Mutating a nanobody against a polyketide cyclase/dehydrase

A phenylalanine stands out among the many charged side chains at one site on the target, a polyketide cyclase/dehydrase from Hyphomicrobiales. The binder is a nanobody, numbered sequentially along its chain. All structures and binding outcomes here are computed from modeled interfaces, not measured.

Target sequence: MTIYKSRIIPVSIDRDWREVYDFASIPENFQRWAAGLGRRFEQSGEEWTAEDPDGRLIRIRFSRPNEFGVLDHIVFIEEKETRNAVRVVPNGTGAEVMFTLLKAPEMKDETFAADAAAVGRDLHALKALLER

Starting binder: QVQLQESGGGLVQAGGSLRLSCAASGTDIEFLNMGWYRQAPGKQREWVAGINTIGKTKYADFVKGRFTISRDNAKNTVFLQMNSLKPEDTAVYYCNRYTWYDTTTNGPWGKGTQVTVSS

Folding the sequences together gives this model.
């Protein structure tokens, strides 16, 4: 098997796409809309660390700010590495934010569906915050 | 429509201080990187200082610790405290939103506020 099941989870935000990108590309702002960070979200060198709601250590490496709308980041939990591909693009006078979720080979369908729903909730929280 | 109103300029002797203000309307600056620019007669507009949404700041090399950018999101206002002013700081000063990686922006621009530093 050479291609994994995937799902693109989008949100449209009624705010200029560069403003959306500038806000979302700052790691400190991530905790204002992403629910999975539990507590103690702190910078540690080039990475960020937090405890998830279950008390596990999360390490996150964010993409550097860029002109191309790239919000990719790498999440490390218990030696597992997950690369999340995220993009912000223009959509008329606003923005489209797209999260590409890939199903790891060992992942159950119910876990994949739960992850997709969690991403959807986080993206809608970002939308609600930036449209306030 | 975004509108920007700069104020606080004036005539000051070298070594003096001024505090500039930029009141924004038509957008919520809480979600924006904000910056100051200046333009002297016959020169291109140049970036002076920036402040991101979490309060981290950047400064052009010529500032050399003399200026401090700050923001008050509740008042939708950005400030530039300018100390130890020199005649070469004479310019019209503008605020605007900017991208962190590209310090240029094409407007919209306010009228600016004139800073004149006498020797």
């Amino acid at each position: 098997m050479t291609i994994y099941k995937s799902r693109i989870i989008p949100v449209s935000i009624d705010r200029d796409w560069r403003e959306v990108y500038d806000f979302a590309s700052i790691p400190e702002n991530f905790q204002r809309w992403a629910a999975g960070l539990g507590r103690r979200f702190e910078q540690s060198g080039e990475e960020w660390t937090a405890e998830d709601p279950d008390g596990r250590l999360i390490r996150i490496r964010f993409s550097r700010p860029n002109e191309f709308g790239v919000l990719d980041h790498i999440v490390f939990i218990e030696e597992k590495e997950t690369r999340n591909a995220v993009r912000v693009v223009p959509n008329g006078t606003g923005a489209e934010v797209m999260f590409t979720l890939l199903k790891a080979p060992e992942m159950k369908d119910e876990t994949f569906a739960a992850d997709a729903a969690a991403v959807g909730r986080d993206l809608h929280a970002l939308k609600a915050l930036l449209e306030r | 429509q975004v509108q920007l109103q700069e104020s606080g300029g004036g005539l000051v002797q070298a070594g003096g201080s001024l505090r500039l203000s930029c009141a924004a309307s038509g957008t919520d600056i809480e979600f924006l990187n904000m910056g100051w620019y200046r333009q002297a007669p016959g020169k291109q507009r140049e970036w002076v200082a920036g402040i991101n949404t979490i309060g981290k700041t950047k400064y052009a090399d010529f500032v050399k610790g003399r200026f401090t950018i700050s923001r008050d999101n509740a008042k939708n206002t950005v400030f530039l405290q300018m100390n130890s002013l020199k005649p070469e700081d004479t310019a019209v000063y503008y605020c605007n939103r900017y991208t962190w990686y590209d310090t240029t922006t094409n407007g919209p621009w306010g009228k600016g506020t004139q800073v004149t530093v006498s020797s």

Each trial mutates the reference, the best design so far, which is initially the starting binder.

Q: Trial 1 combines D28E, N52Y and Y101R. Binder D28 grazes target R15, N52 rests on target I26, and Y101 lies against target P65 and N66. Would these mutations compromise the hold on the target?

A: Yes, a large loss is predicted, and the reference stays. The variant cannot be placed reliably. Tyrosine may crowd position 52, or arginine may replace the ring at 101 poorly.

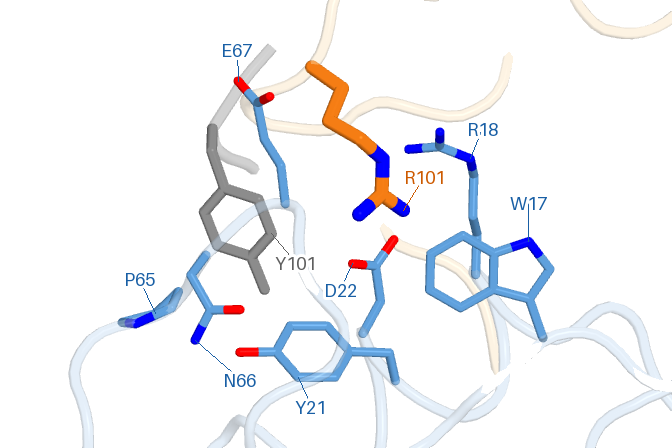
Y101R overlaid on the reference pose near target P65, N66 and E67, with the old side chain gray, the new one orange and target residues blue. Throughout, dashed lines are the polar contacts of just the one model drawn; only those that persist from model to model count as bonds in the text.

Q: Trial 2 makes F31L, I54A and T99R. Binder F31 sits against target R15, F23, L129 and L130, I54 meets target I26 and E28, and T99 brushes target R18 and D22. Does the variant lose affinity?

A: No, it is predicted to gain affinity and becomes the reference. L31 keeps target F23, L129 and L130, A54 keeps target E28, and R99 only skims target R18 and D22. Leucine may fit the hydrophobic patch more comfortably, but no mutation can be credited alone.

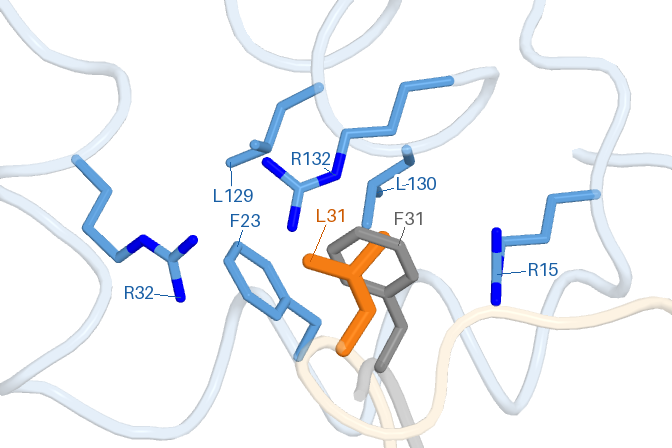
F31L beside target R15, F23, L129 and L130.

Q: Trial 3 makes L31K, A54D and K56R. Binder L31 occupies that patch, A54 touches target E28, and K56 forms a salt bridge with the same glutamate. What is the expected outcome?

A: Probably much weaker binding, so the reference stands. No dependable pose emerges. Lysine would bring charge into a greasy patch, and aspartate could repel target E28.

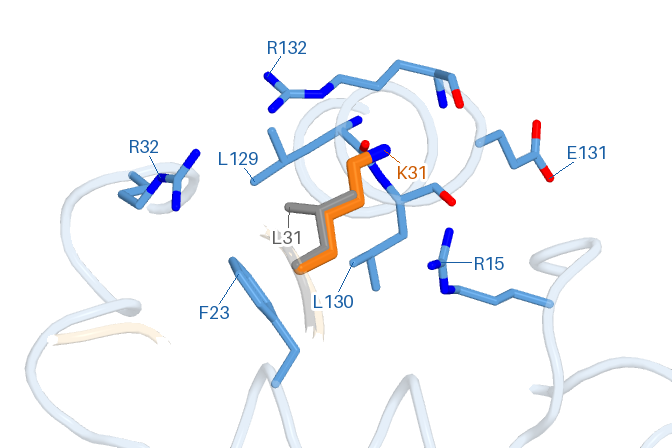
L31K overlaid on the reference pose near target F23, L129 and L130.

Q: Trial 4 pairs T53S with Y98M. Binder T53 hydrogen-bonds to target N29, and Y98 just reaches target D22. Is the change worth making?

A: Probably, yes. A gain in binding is predicted, and both mutations carry forward. Serine retains a hydroxyl and the bond to target N29, while M98 remains marginal to target D22. These unchanged contacts do not explain the gain.

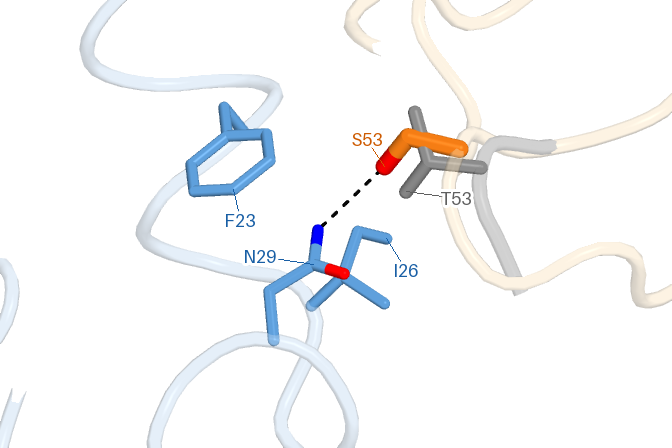
T53S beside target F23, I26 and N29.

Q: Trial 5 makes L32H alone. Binder L32 lightly touches target R15 and E19. Could this weaken the interaction?

A: Yes, it likely weakens it, and leucine stays. Yet H32 settles against target E19, and binder Y101 gains contact with target N66. The contacts leave the loss unexplained, though a polar ring may sit less well here than leucine.

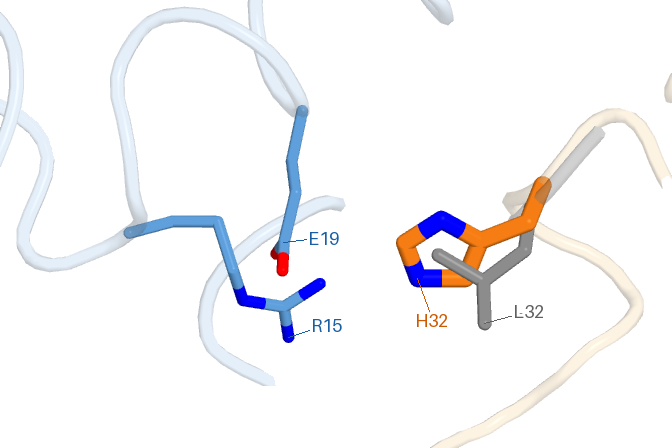
L32H beside target R15 and E19.

Q: Trial 6 combines K58I, T104S, T105A and N106Y. Binder N106 hydrogen-bonds to target D22, while the other three make no lasting contact. How does the variant compare with the reference?

A: It is predicted to outperform the reference and replaces it. Y106 keeps a bond to target D22, lies across target R18 and E19, and hydrogen-bonds to their backbone. The other new residues stay off the target. Binder R99, W100 and Y101 gain contact with target R18, P65 and N66 respectively, while K56 loses its salt bridge. Tyrosine's reach and broad ring are the likeliest cause, though not isolated.

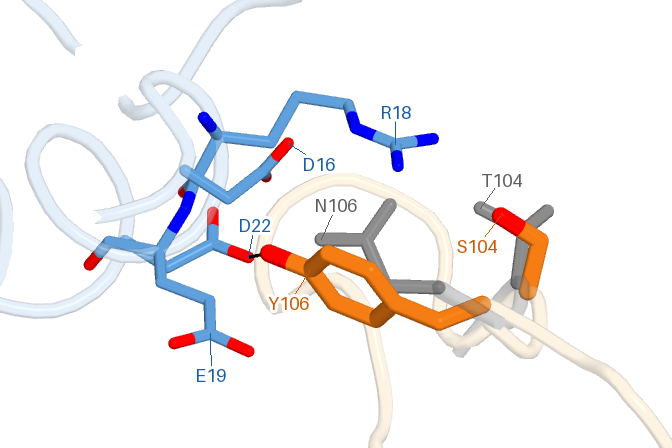
N106Y and T104S with target R18, E19 and D22.

Q: Trial 7 makes L31G alone. Binder L31 nestles against target F23, L129 and L130. Would this compromise the binder's hold?

A: Yes, severely, by prediction, and the reference is kept. G31 only grazes target F23. Binder E30 also loses its salt bridge to target R132, and L32 leaves target E19. Glycine probably both empties the patch and loosens the CDR1 loop.

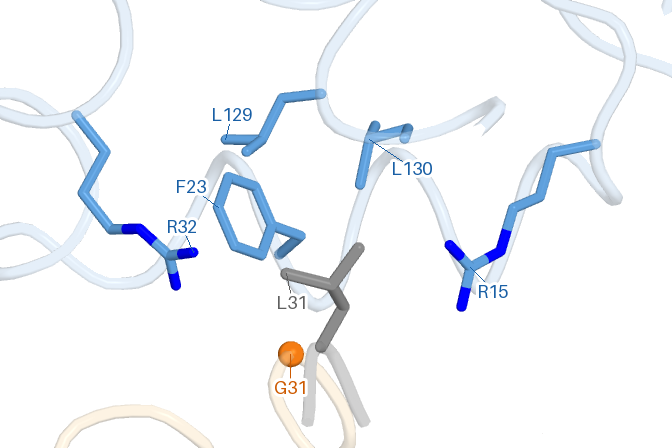
L31G beside target F23, L129 and L130.

Q: Trial 8 pairs L31Q with R99K. Binder L31 fills the hydrophobic patch, while R99 forms a salt bridge with target D22 and leans on target R18 despite their shared charge. Does the variant lose affinity?

A: Yes, much affinity is predicted to be lost, and neither mutation is kept. Q31 touches target F23 and L130 and hydrogen-bonds to target R15 and the L129 backbone. K99 loses the salt bridge and packing but stays near the positive target R18. Binder W100 gains a backbone bond to target D22, while Y106 loses its bond to the target E19 backbone. The new polar bonds apparently cannot repay the lost leucine and arginine.

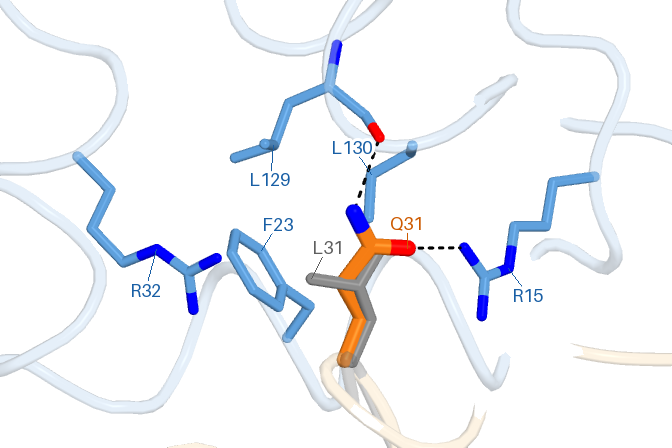
L31Q beside target R15, F23, L129 and L130.

Q: Trial 9 makes L31G, L32D and Y106W. Binder L31 covers the patch, L32 touches target E19, and Y106 bonds to target R18, E19 and D22. What outcome is expected?

A: Probably greatly diminished binding, leaving the reference in place. The model finds no convincing complex. L31G alone could account for this, although aspartate may also repel target E19, and tryptophan lacks tyrosine's hydroxyl.

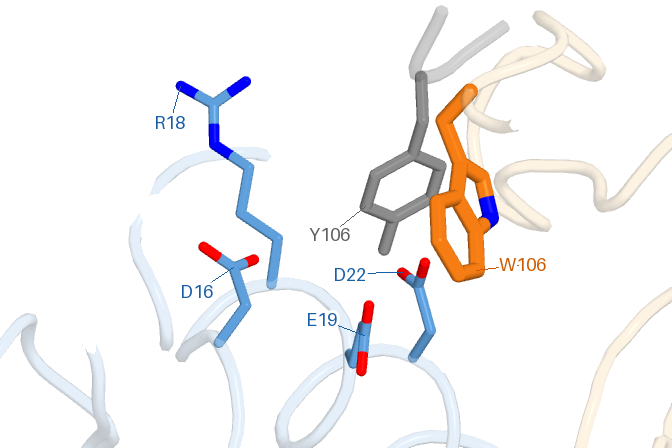
Y106W beside target R18, E19 and D22.

Q: Trial 10 combines L31A, N33S, N52Y and R99G. Binder L31 sits in the patch, N33 skims target D22 and I26, N52 rests on target I26, and R99 engages target R18 and D22. Is this worth making?

A: Probably not. Binding is predicted to fall sharply, and the reference holds. The pose is uncertain, but alanine would underfill the patch and glycine cannot form the salt bridge.

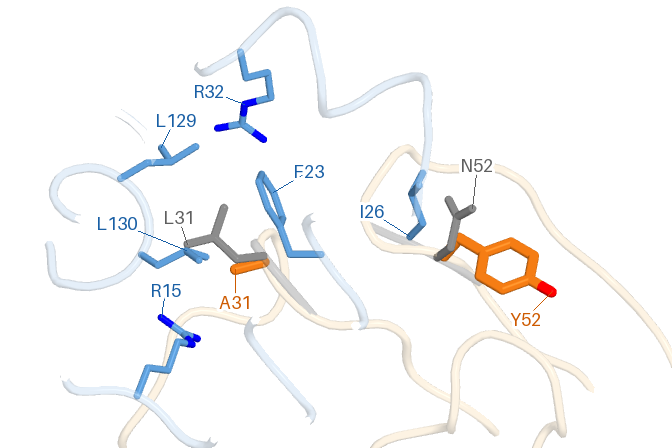
L31A and N52Y overlaid on the reference pose near target F23, I26, L129 and L130.

Q: Trial 11 pairs L32H with N33F. Binder L32 lies against target E19, and N33 brushes target D22 and I26. Could the pair weaken the interaction?

A: Yes, it likely weakens it greatly, so both are dropped. No trustworthy placement is found. L32H alone cost less on an earlier reference, suggesting that phenylalanine may crowd position 33.

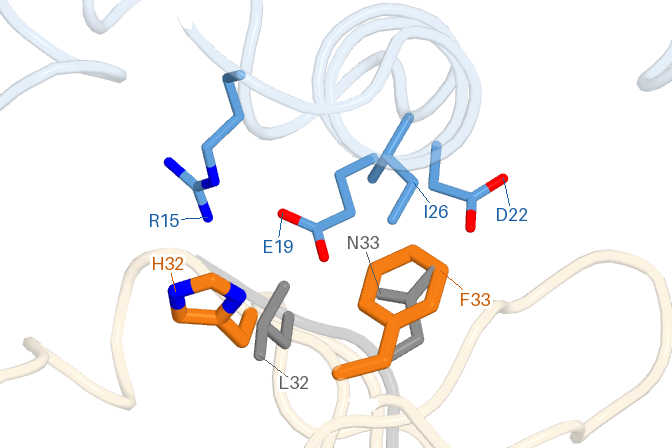
L32H and N33F beside target R15, E19, D22 and I26.

Q: Trial 12 makes L31D, N33R and W100V. Binder L31 contacts the patch, N33 grazes target D22 and I26, and W100 spans target I26 and P65. How does the variant compare with the reference?

A: It is predicted to fall far short and is set aside. Its position on the target is unresolved. Aspartate is costly to bury among nonpolar residues, and valine probably cannot span what tryptophan does.

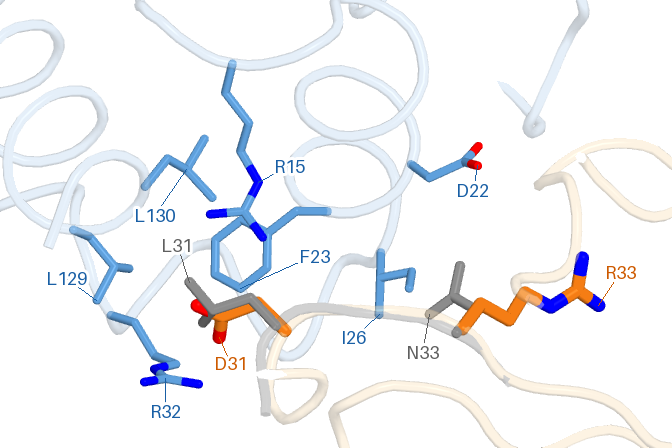
L31D and N33R overlaid on the reference pose near target D22, F23, L129 and L130.

Q: Trial 13 pairs R99L with Y106N. Binder R99 and Y106 both engage target R18 and D22, and Y106 also covers target E19. Would this compromise the hold?

A: Yes, a large loss is predicted, and the reference stays. L99 still touches target R18 but forms no salt bridge, while N106 merely skims target D16, R18 and E19. Binder N33 and the W100 backbone gain bonds to target D22, and W100 leaves target P65. Removing the like charge beside target R18 apparently cannot offset these losses.

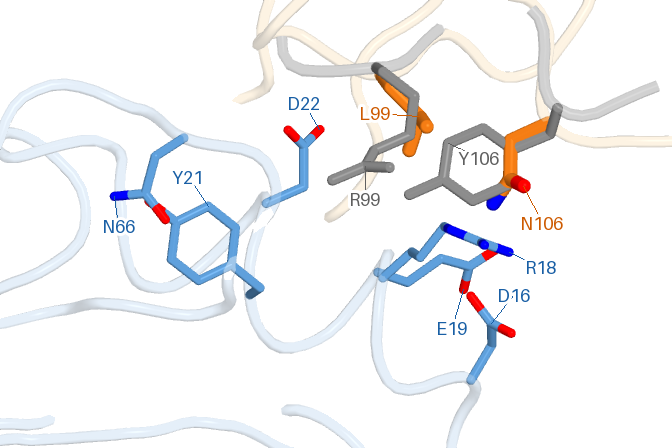
Y106N and R99L beside target R18, E19 and D22.

Q: Trial 14 makes T103N alone. Binder T103, in CDR3, has no persistent contact with the target. Does the variant lose affinity?

A: No, a gain is predicted, and it becomes the reference. N103 also stays clear of the target, so contacts offer no explanation. Asparagine might favor a helpful loop shape.

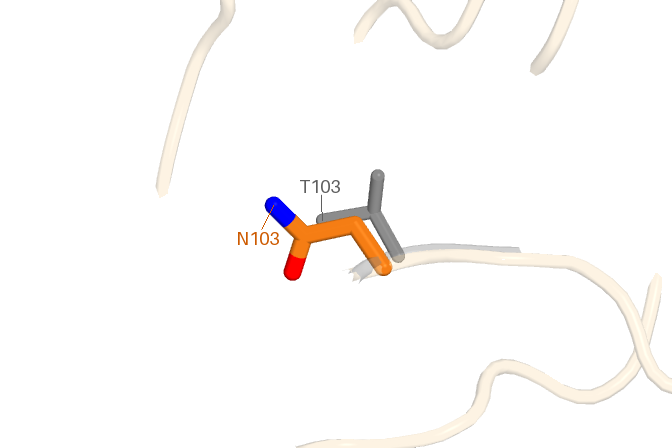
T103N, with no target residue close enough to draw.

Q: Trial 15 combines N33R, Y101N and Y106L. Binder N33 brushes target D22 and I26. Y101 lies along target P65, N66 and E67, hydrogen-bonding to the last, and Y106 grips target R18, E19 and D22. What outcome is expected?

A: Probably much poorer binding, so nothing carries forward. R33 forms a salt bridge with target D22 as binder R99 loses its own. N101 keeps only the bond to target E67, L106 disengages, and W100 trades target I26 for N66. The arginines may compete, while losing both rings strips away packing surface.

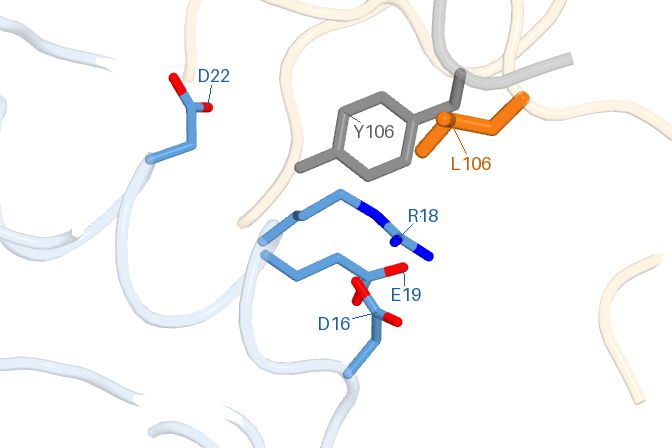
Y106L beside target R18, E19 and D22.

Q: Trial 16 pairs E30P with Y101P. Binder E30 forms salt bridges with target R32 and R132, and Y101 follows target P65, N66 and E67. Is this worth making?

A: Probably not. A steep fall in binding is predicted, and the reference remains. P30 offers only a backbone bond to target R32, and P101 touches only target P65. Binder T27 gains a bond to target R15 and S53 meets target F23, but L32 leaves target E19 and R99 packs less against target D22. Proline removes charge and ring alike, and may reshape both loops.

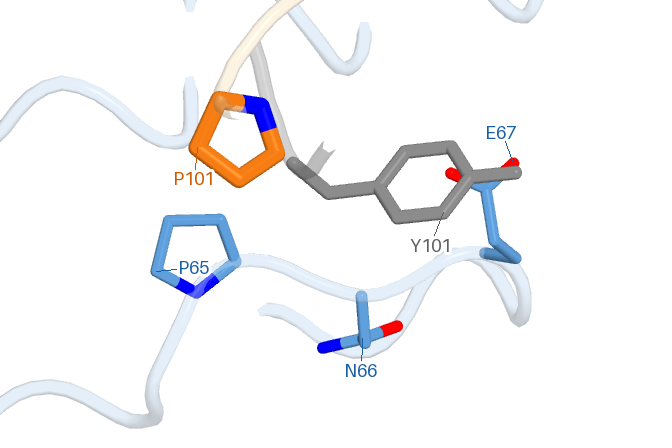
Y101P beside target P65, N66 and E67.

Q: Trial 17 makes L32H, S53I, K56Y and Y101N. Binder L32 touches target E19, S53 bonds to target N29, K56 has no regular partner, and Y101 lines the target's P65 loop. Could these weaken the interaction?

A: Yes, probably by a wide margin, and the reference is unchanged. No reliable complex forms in the model. Isoleucine lacks the hydroxyl at 53, asparagine lacks the ring at 101, and L32H was already unfavorable alone.

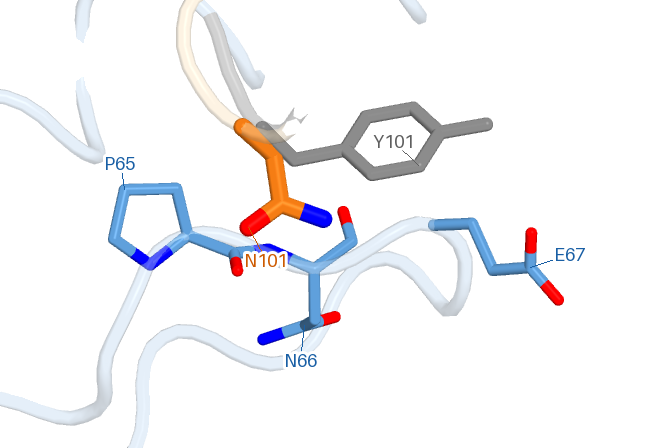
Y101N overlaid on the reference pose near target P65, N66 and E67.

The best design comes from trial 14 and carries F31L, T53S, I54A, K58I, Y98M, T99R, T103N, T104S, T105A and N106Y. It is predicted to bind far better than the start, with a confidently modeled interface.

Final binder: QVQLQESGGGLVQAGGSLRLSCAASGTDIELLNMGWYRQAPGKQREWVAGINSAGKTIYADFVKGRFTISRDNAKNTVFLQMNSLKPEDTAVYYCNRMRWYDNSAYGPWGKGTQVTVSS

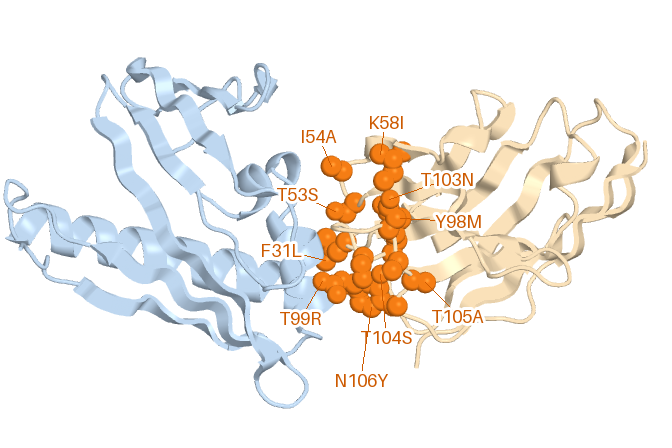
The final complex, with the target pale blue, the binder pale orange and side chains that differ from the start as orange spheres.

The predictions favor a hydrophobic side chain at binder position 31, leucine in the best design, against target F23, L129 and L130. Beside it, E30 pairs with target R32 and R132, and L32 meets target E19. In CDR2, N52 rests on target I26, a small hydroxyl at 53 bonds to target N29, and A54 suffices against target E28.

In CDR3, the predictions favor arginines at 97 and 99 for target E19 and D22, tryptophan at 100 across target I26 and P65, tyrosine at 101 along target P65 to E67, and tyrosine at 106 over target R18, E19 and D22. Position 97 is never varied, and most of these preferences rest on combined mutations.

The clearest things to avoid are glycine at binder position 31 and histidine at 32, each predicted to weaken binding alone. With less certainty, the predictions also disfavor polar, charged or tiny residues at 31, bulk at 33 or 52, acids facing target E19 or E28, and giving up E30, R99 or the rings at 100, 101 and 106.